The target is a bacterial MIP18 family-like domain-containing protein.

Target sequence: MEASVISLFRCAMNELENAILEKLRTVIDPETNLDVIRMRLVDHLSVNAEGQVNYLFRPSSFLCPIAIPLALAIKKAVSEVNGVTSQKITVDSFIMAKELENLLNEESSHENSRNSRTESRP

Starting minibinder sequence: SREKWYKIYLRFMKAIIKKEVELDEGSFKFMRDFESAFERHLDNGDEDDDEVIEKLNKAIDDLENQ

Predicted starting complex, target first:
Amino acid sequence: MEASVISLFRCAMNELENAILEKLRTVIDPETNLDVIRMRLVDHLSVNAEGQVNYLFRPSSFLCPIAIPLALAIKKAVSEVNGVTSQKITVDSFIMAKELENLLNEESSHENSRNSRTESRP
Amino acid sequence: SREKWYKIYLRFMKAIIKKEVELDEGSFKFMRDFESAFERHLDNGDEDDDEVIEKLNKAIDDLENQ
């Protein structure tokens, strides 16, 4: 792939990444009244050429269950950005980090199987 | 034991995700109360607090039935 084409792909990925970050600035933690990007709850965010987004969700409190619906709100916000096709979420710094991670990623798998089906008709 | 409390937390988390609970005044308050109960257990080793566990399970039951 020519160097100029690689630069265009990198610019498009940066634009998608910035759109995701801007969307996430609308997601507010009700305990602090600050957005999740300012609170550094979302880290290592990247997007590949297929529109798959990877990020780390790191709640600010090890025990607070508010992290759970907040993670759902983050996931929903990311899914609403044009160009996003799937998400892979890593969770740390949380009492149920692995379990939450598994549940958040399980929902993504179910949506993909639905979209790939074509209804057969009599 | 800590295993009981972890099972309660896991059940609560599954209910929140299944019901797609959104943060509003009621859910925010409930989650803060849940955290406080859980934190007291972890700090104090409160093994005989079956009444608190029962109340939490009832609250989770209510959430699941909505």
């Amino acid at each position: 792939m020519e160097a100029s084409v690689i630069s265009l792909f990198r610019c498009a990925m940066n634009e998608l990444e910035n759109a995701i970050l801007e969307k996430l600035r609308t997601v507010i933690d009700p305990e602090t009244n600050l957005d999740v990007i300012r609170m550094r709850l979302v880290d290592h965010l990247s997007v590949n050429a297929e529109g798959q987004v990877n990020y780390l969700f790191r709640p600010s409190s090890f025990l607070c269950p508010i992290a759970i619906p907040l993670a759902l709100a983050i996931k929903k916000a990311v899914s609403e950005v044009n160009g996003v096709t799937s998400q892979k979420i890593t969770v740390d710094s949380f009492i149920m980090a692995k379990e939450l991670e598994n549940l958040l990623n399980e929902e993504s798998s179910h949506e993909n199987s639905r979209n790939s089906r074509t209804e057969s008709r009599p | 034991s800590r295993e009981k409390w972890y099972k309660i937390y896991l059940r609560f988390m599954k209910a929140i995700i299944k019901k797609e609970v959104e943060l509003d005044e009621g859910s925010f308050k409930f989650m803060r109360d849940f955290e406080s109960a859980f934190e007291r257990h972890l700090d104090n080793g409160d093994e005989d607090d079956d009444e608190v566990i029962e109340k939490l399970n009832k609250a989770i039951d209510d959430l699941e039935n909505q």

Every structure and effect described here comes from a computed prediction of the interface, not from measurement.

The first step changes the binder's I to E at position 17 and L to A at position 42, and is predicted to diminish binding sharply. In the starting design, our initial reference, I17 on helix 1 rests against target I68, L72 and L103, while L42 on helix 2 meets target L63. The variant cannot be placed reliably. Burying a carboxylate is a likely cost, though shortening the leucine may also matter.

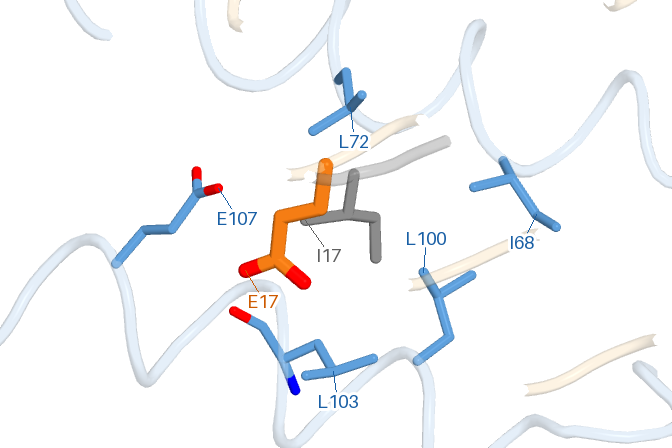
I to E at position 17, overlaid on the earlier pose near target I68, L72 and L103, with the old side chain gray, the new one orange and target residues blue. These views use one predicted model apiece and draw its polar contacts as dashes; a bond that most other predictions lack is treated as absent in the text.

Next come I to F at position 17 and E to W at position 35, which together greatly diminish predicted binding. Binder E35, on helix 2, hydrogen bonds to target S61 and lies against L63, C64 and P65. Either ring could crowd its site, but with no dependable model of the complex we cannot say which does.

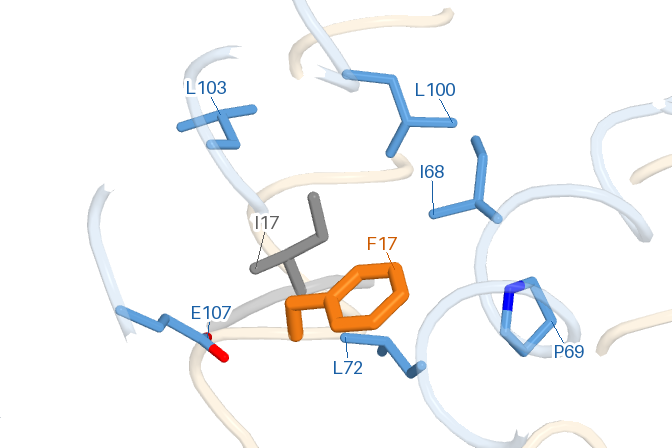
I to F at position 17, overlaid on the earlier pose among target I68, P69, L72 and L103.

Changing Y to F at position 6 and F to E at position 38 is also predicted to diminish binding severely, and leaves the pose uncertain. Binder Y6 normally touches target I95 and M96, and binder F38 covers target L63 and I95. Putting a charge on that greasy patch seems more disruptive than removing a hydroxyl, although the mutations are not separated.

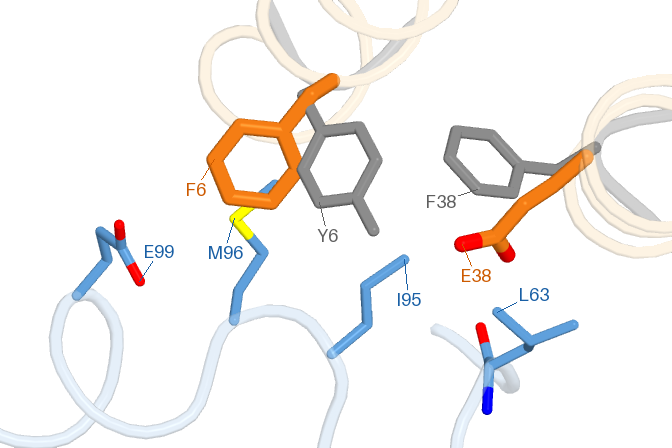
Y to F at position 6 and F to E at position 38, overlaid on the earlier pose beside target L63, I95, M96 and E99.

With E to I at position 20, predicted binding is greatly diminished. Binder E20 sits in the loop after helix 1, close to target E107, so removing its charge might seem to relieve repulsion. Instead the binder loses its well-defined placement, which the contacts do not explain.

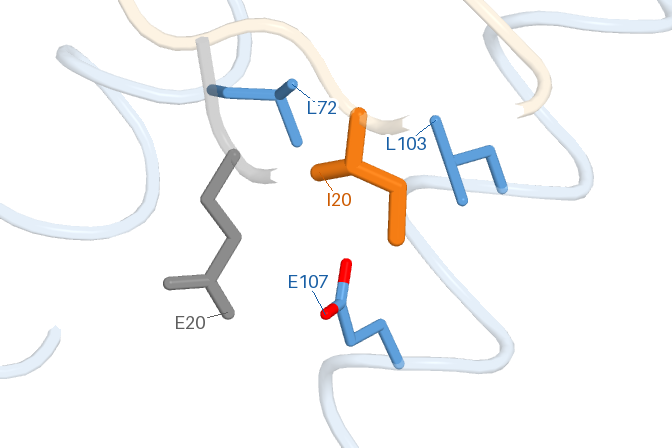
E to I at position 20, with target L72, L103 and E107.

The following step pairs I to V at position 17 with D to E at position 61, and is predicted to boost binding. The valine keeps target L72 and L103 while letting go of I68. Binder position 61, on helix 3, makes no lasting contact with either side chain. A smaller hydrophobe may fit more comfortably at 17, but the credit belongs to the pair, and both enter the new reference.

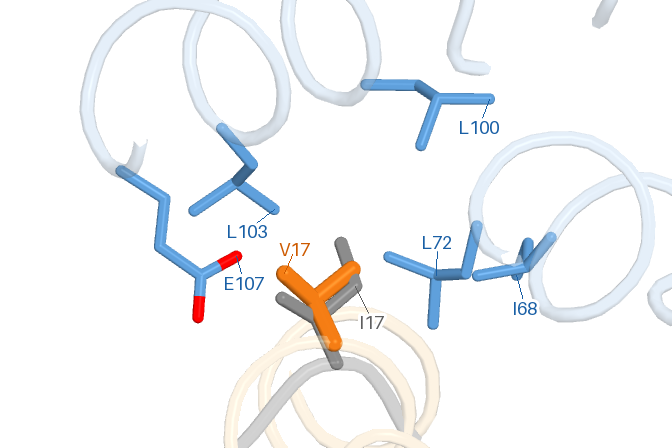
I to V at position 17, with target I68, L72, L100 and L103.

Combining E to W at position 20 with E to L at position 35 strongly diminishes predicted binding. No trustworthy pose emerges. Leucine cannot reproduce the side-chain hydrogen bond from binder E35 to target S61, but replacing binder E20 has already proved costly alone, so either mutation could be responsible.

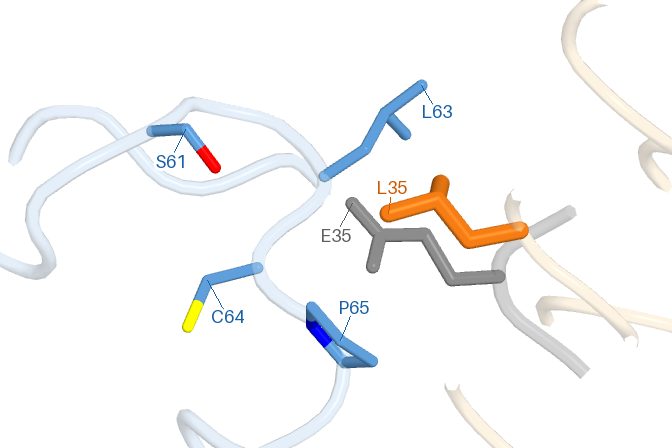
E to L at position 35, with target S61, L63, C64 and P65.

A single mutation, Y to E at position 6, is predicted to diminish binding. In the reference this helix 1 tyrosine leans on target M96 and hydrogen bonds to target E99. Glutamate still reaches M96 but loses the bond, plausibly because one carboxylate has no hydrogen to donate to another.

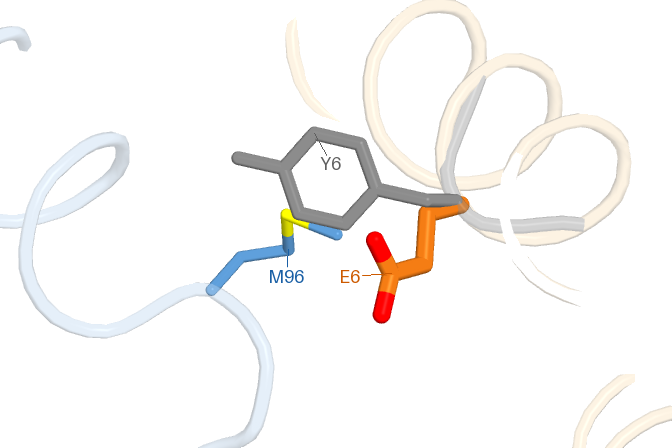
Y to E at position 6 beside target M96, with the old binder overlaid on the new pose.

Changing L to W at position 23 diminishes predicted binding as well. This loop leucine nestles against target P30, I66 and P69. Tryptophan keeps those neighbors and adds L70, while binder F28 loses touch with target E31. The larger ring may push the nearby packing out of place, so an added contact need not mean a better fit.

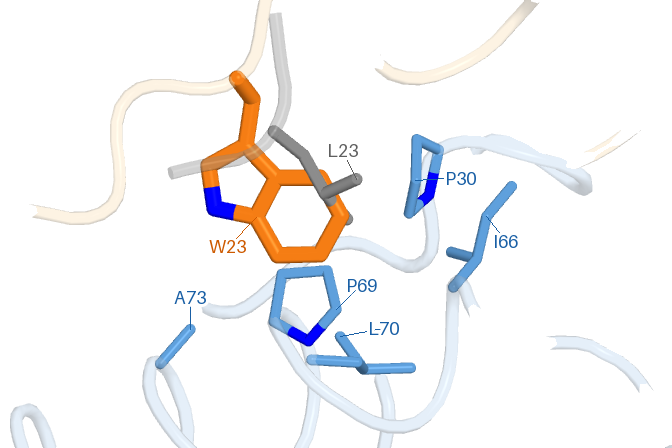
L to W at position 23, with target P30, I66, P69 and L70.

The next mutation, K to L at position 14, is predicted to diminish binding drastically. Binder K14, on helix 1, only grazes target L103, yet the leucine variant has no reliable placement. So faint a contact does not account for the loss.

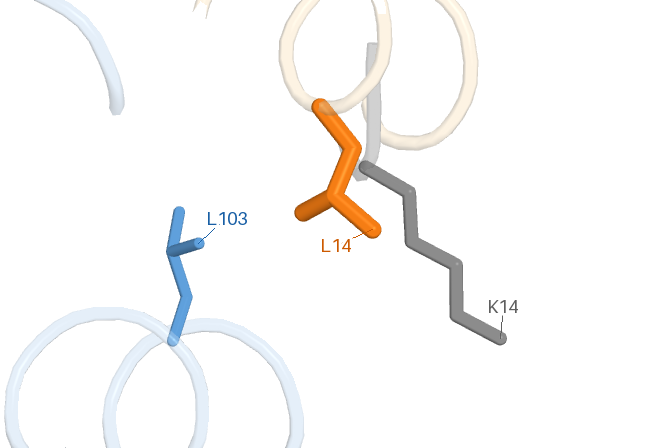
K to L at position 14, with target L103.

For E to V at position 20, the prediction is much diminished binding. The like-charge pairing with target E107 disappears, and valine finds no stable partner in its place. As with isoleucine, the contacts offer no clear cause; perhaps the binder's loop needs a polar residue here or tolerates bulky hydrophobes poorly.

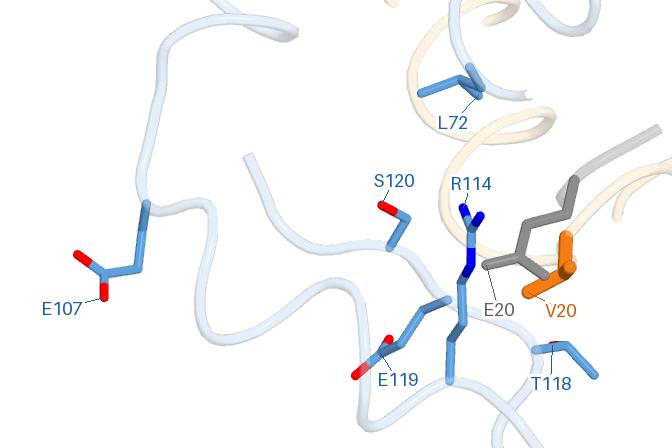
E to V at position 20, with target L72, E107 and R114.

Together, Y to W at position 9 and L to F at position 42 leave predicted binding essentially unchanged. Tryptophan retains the tyrosine's contacts with target L63, P65, F94, I95 and M96, but gives up its hydrogen bond to the L63 backbone. Phenylalanine keeps target L63 and adds I95. Along helix 1, binder Y6, L10 and F12 gain packing, while Y6 loses its bond to target E99 and binder M13 leaves target M96 and L103. Gains and losses may simply cancel, and the reference stays as it is.

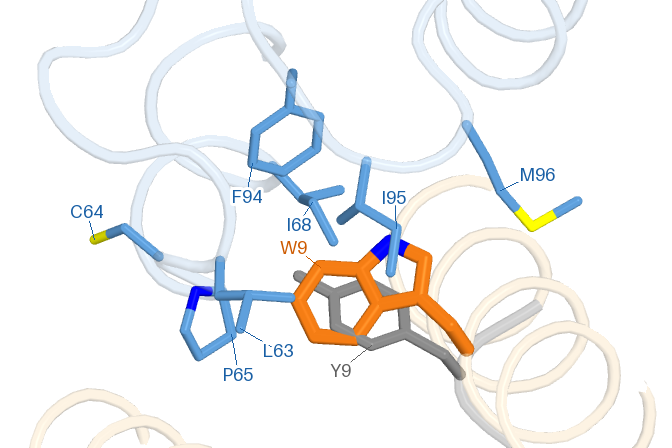
Y to W at position 9, with target L63, P65, F94, I95 and M96.

Changing F to I at position 28 is predicted to boost binding. On helix 2, the phenylalanine lies against target P30, I66 and E31, whereas isoleucine touches only P30 and I66. The smaller side chain probably suits this hydrophobic spot without pressing a ring against an acid. This mutation joins the reference.

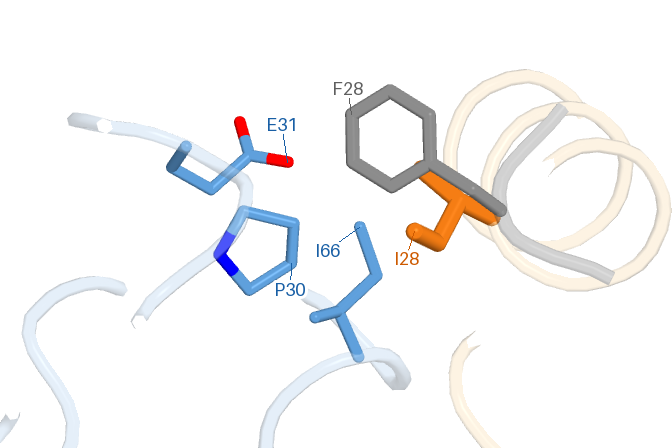
F to I at position 28, with target P30, E31 and I66.

A step combining K to L at position 14 with R to Y at position 32 sharply diminishes predicted binding. Binder R32, on helix 2, forms a salt bridge with target E31. Tyrosine trades that for a hydrogen bond and packing against target E31, P65 and I66. Binder L14 makes no sustained contact, and among other shifts binder Y9 loses target P65 and F94. Losing the salt bridge may hurt, but the leucine was already damaging alone, so the tyrosine's own effect is unknown.

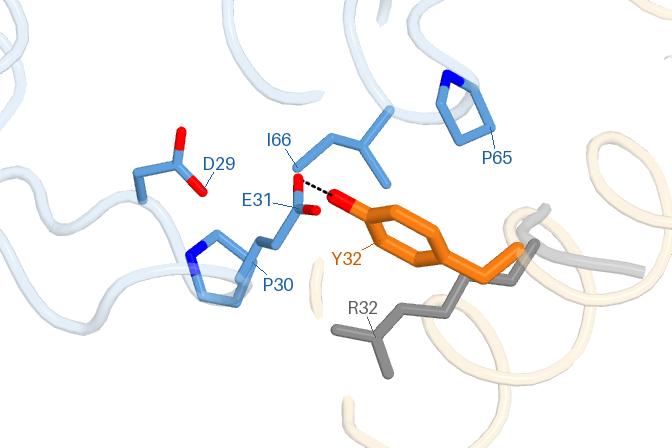
R to Y at position 32, with target E31, P65 and I66.

With F to Y at position 34, binding is predicted to diminish. Either ring reaches from helix 2 to target P65, so the contacts do not distinguish them. The added hydroxyl may be partly buried without a hydrogen-bonding partner.

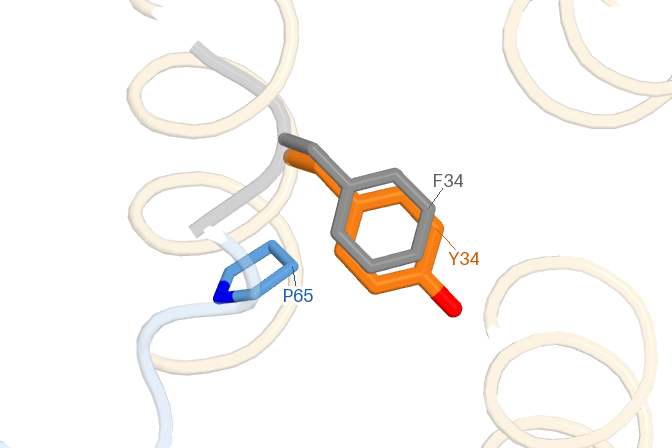
F to Y at position 34, with target P65.

Pairing I to Y at position 16 with E to R at position 35 is predicted to diminish binding heavily. Binder I16, on helix 1, fits against target I68 and P69, and binder E35 bonds to target S61 beside L63 and C64. The variant's pose is unresolved; tyrosine may be too large for its site, and arginine may disrupt the serine interaction.

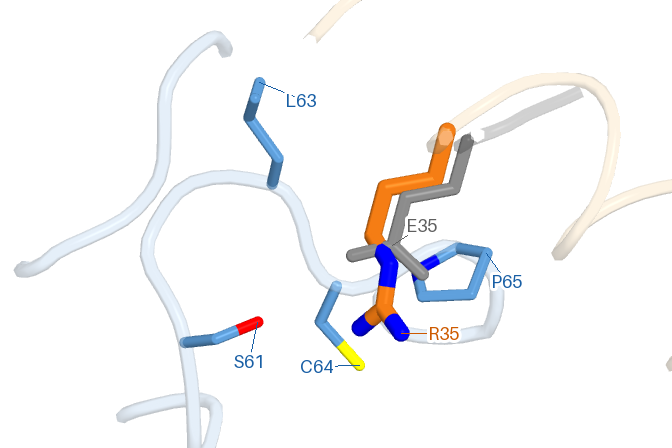
E to R at position 35, with target S61, L63, C64 and P65.

Changing I to V at position 16 and V to P at position 17 greatly diminishes predicted binding. In the reference these residues cover target I68, P69, L72 and L103, but the variant finds no convincing placement. Proline lacks a backbone amide hydrogen and could distort helix 1, while valine may pack less fully at 16.

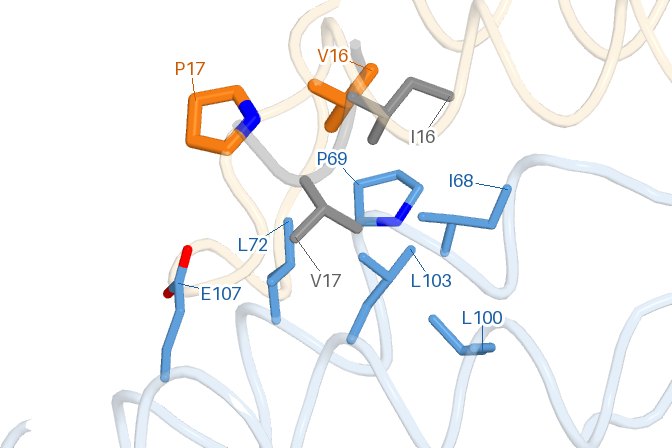
I to V at position 16 and V to P at position 17, overlaid on the earlier pose near target I68, P69, L72 and L103.

The best design overall carries I to V at position 17, F to I at position 28 and D to E at position 61. Its interface is modelled with confidence, and the mutations together are predicted to boost binding over the start.

Final sequence: SREKWYKIYLRFMKAIVKKEVELDEGSIKFMRDFESAFERHLDNGDEDDDEVIEKLNKAIEDLENQ

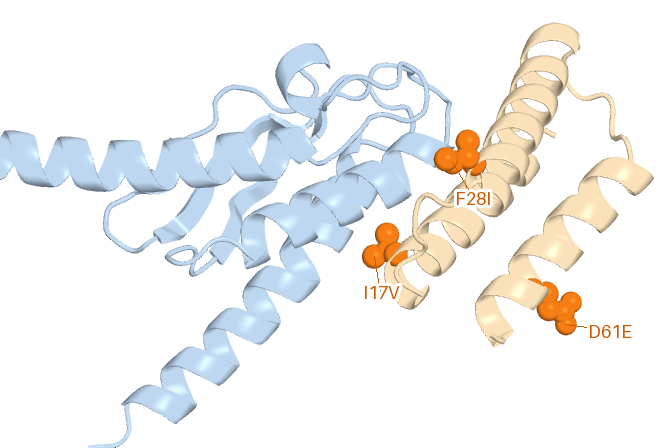
The final complex, with the target pale blue, the binder pale orange and side chains that differ from the start as orange spheres.

The predictions favor a binder that covers this target's hydrophobic surface with closely fitted side chains. On helix 1, that means an aromatic at 9 against target L63, P65 and F94 to M96, tyrosine rather than glutamate at 6, and nonpolar M13, I16 and V17 facing the patch around target I68, L72 and L103. Near target P30 and I66, leucine at binder position 23 and isoleucine at 28 fare better than the larger rings tried. Binder M31 and F34 cover target P65, while binder F38 and L42 cover target L63.

The favored design also keeps binder E35 bonded to target S61 and binder R32 paired with target E31, though neither is tested alone. The predictions argue against hydrophobic replacements for binder K14 and E20, however dispensable their contacts look, and against a hydroxyl at 34. Less certainly, because the evidence comes from paired mutations, they discourage acids at 17 and 38, large rings at 16 and 17, and proline within helix 1.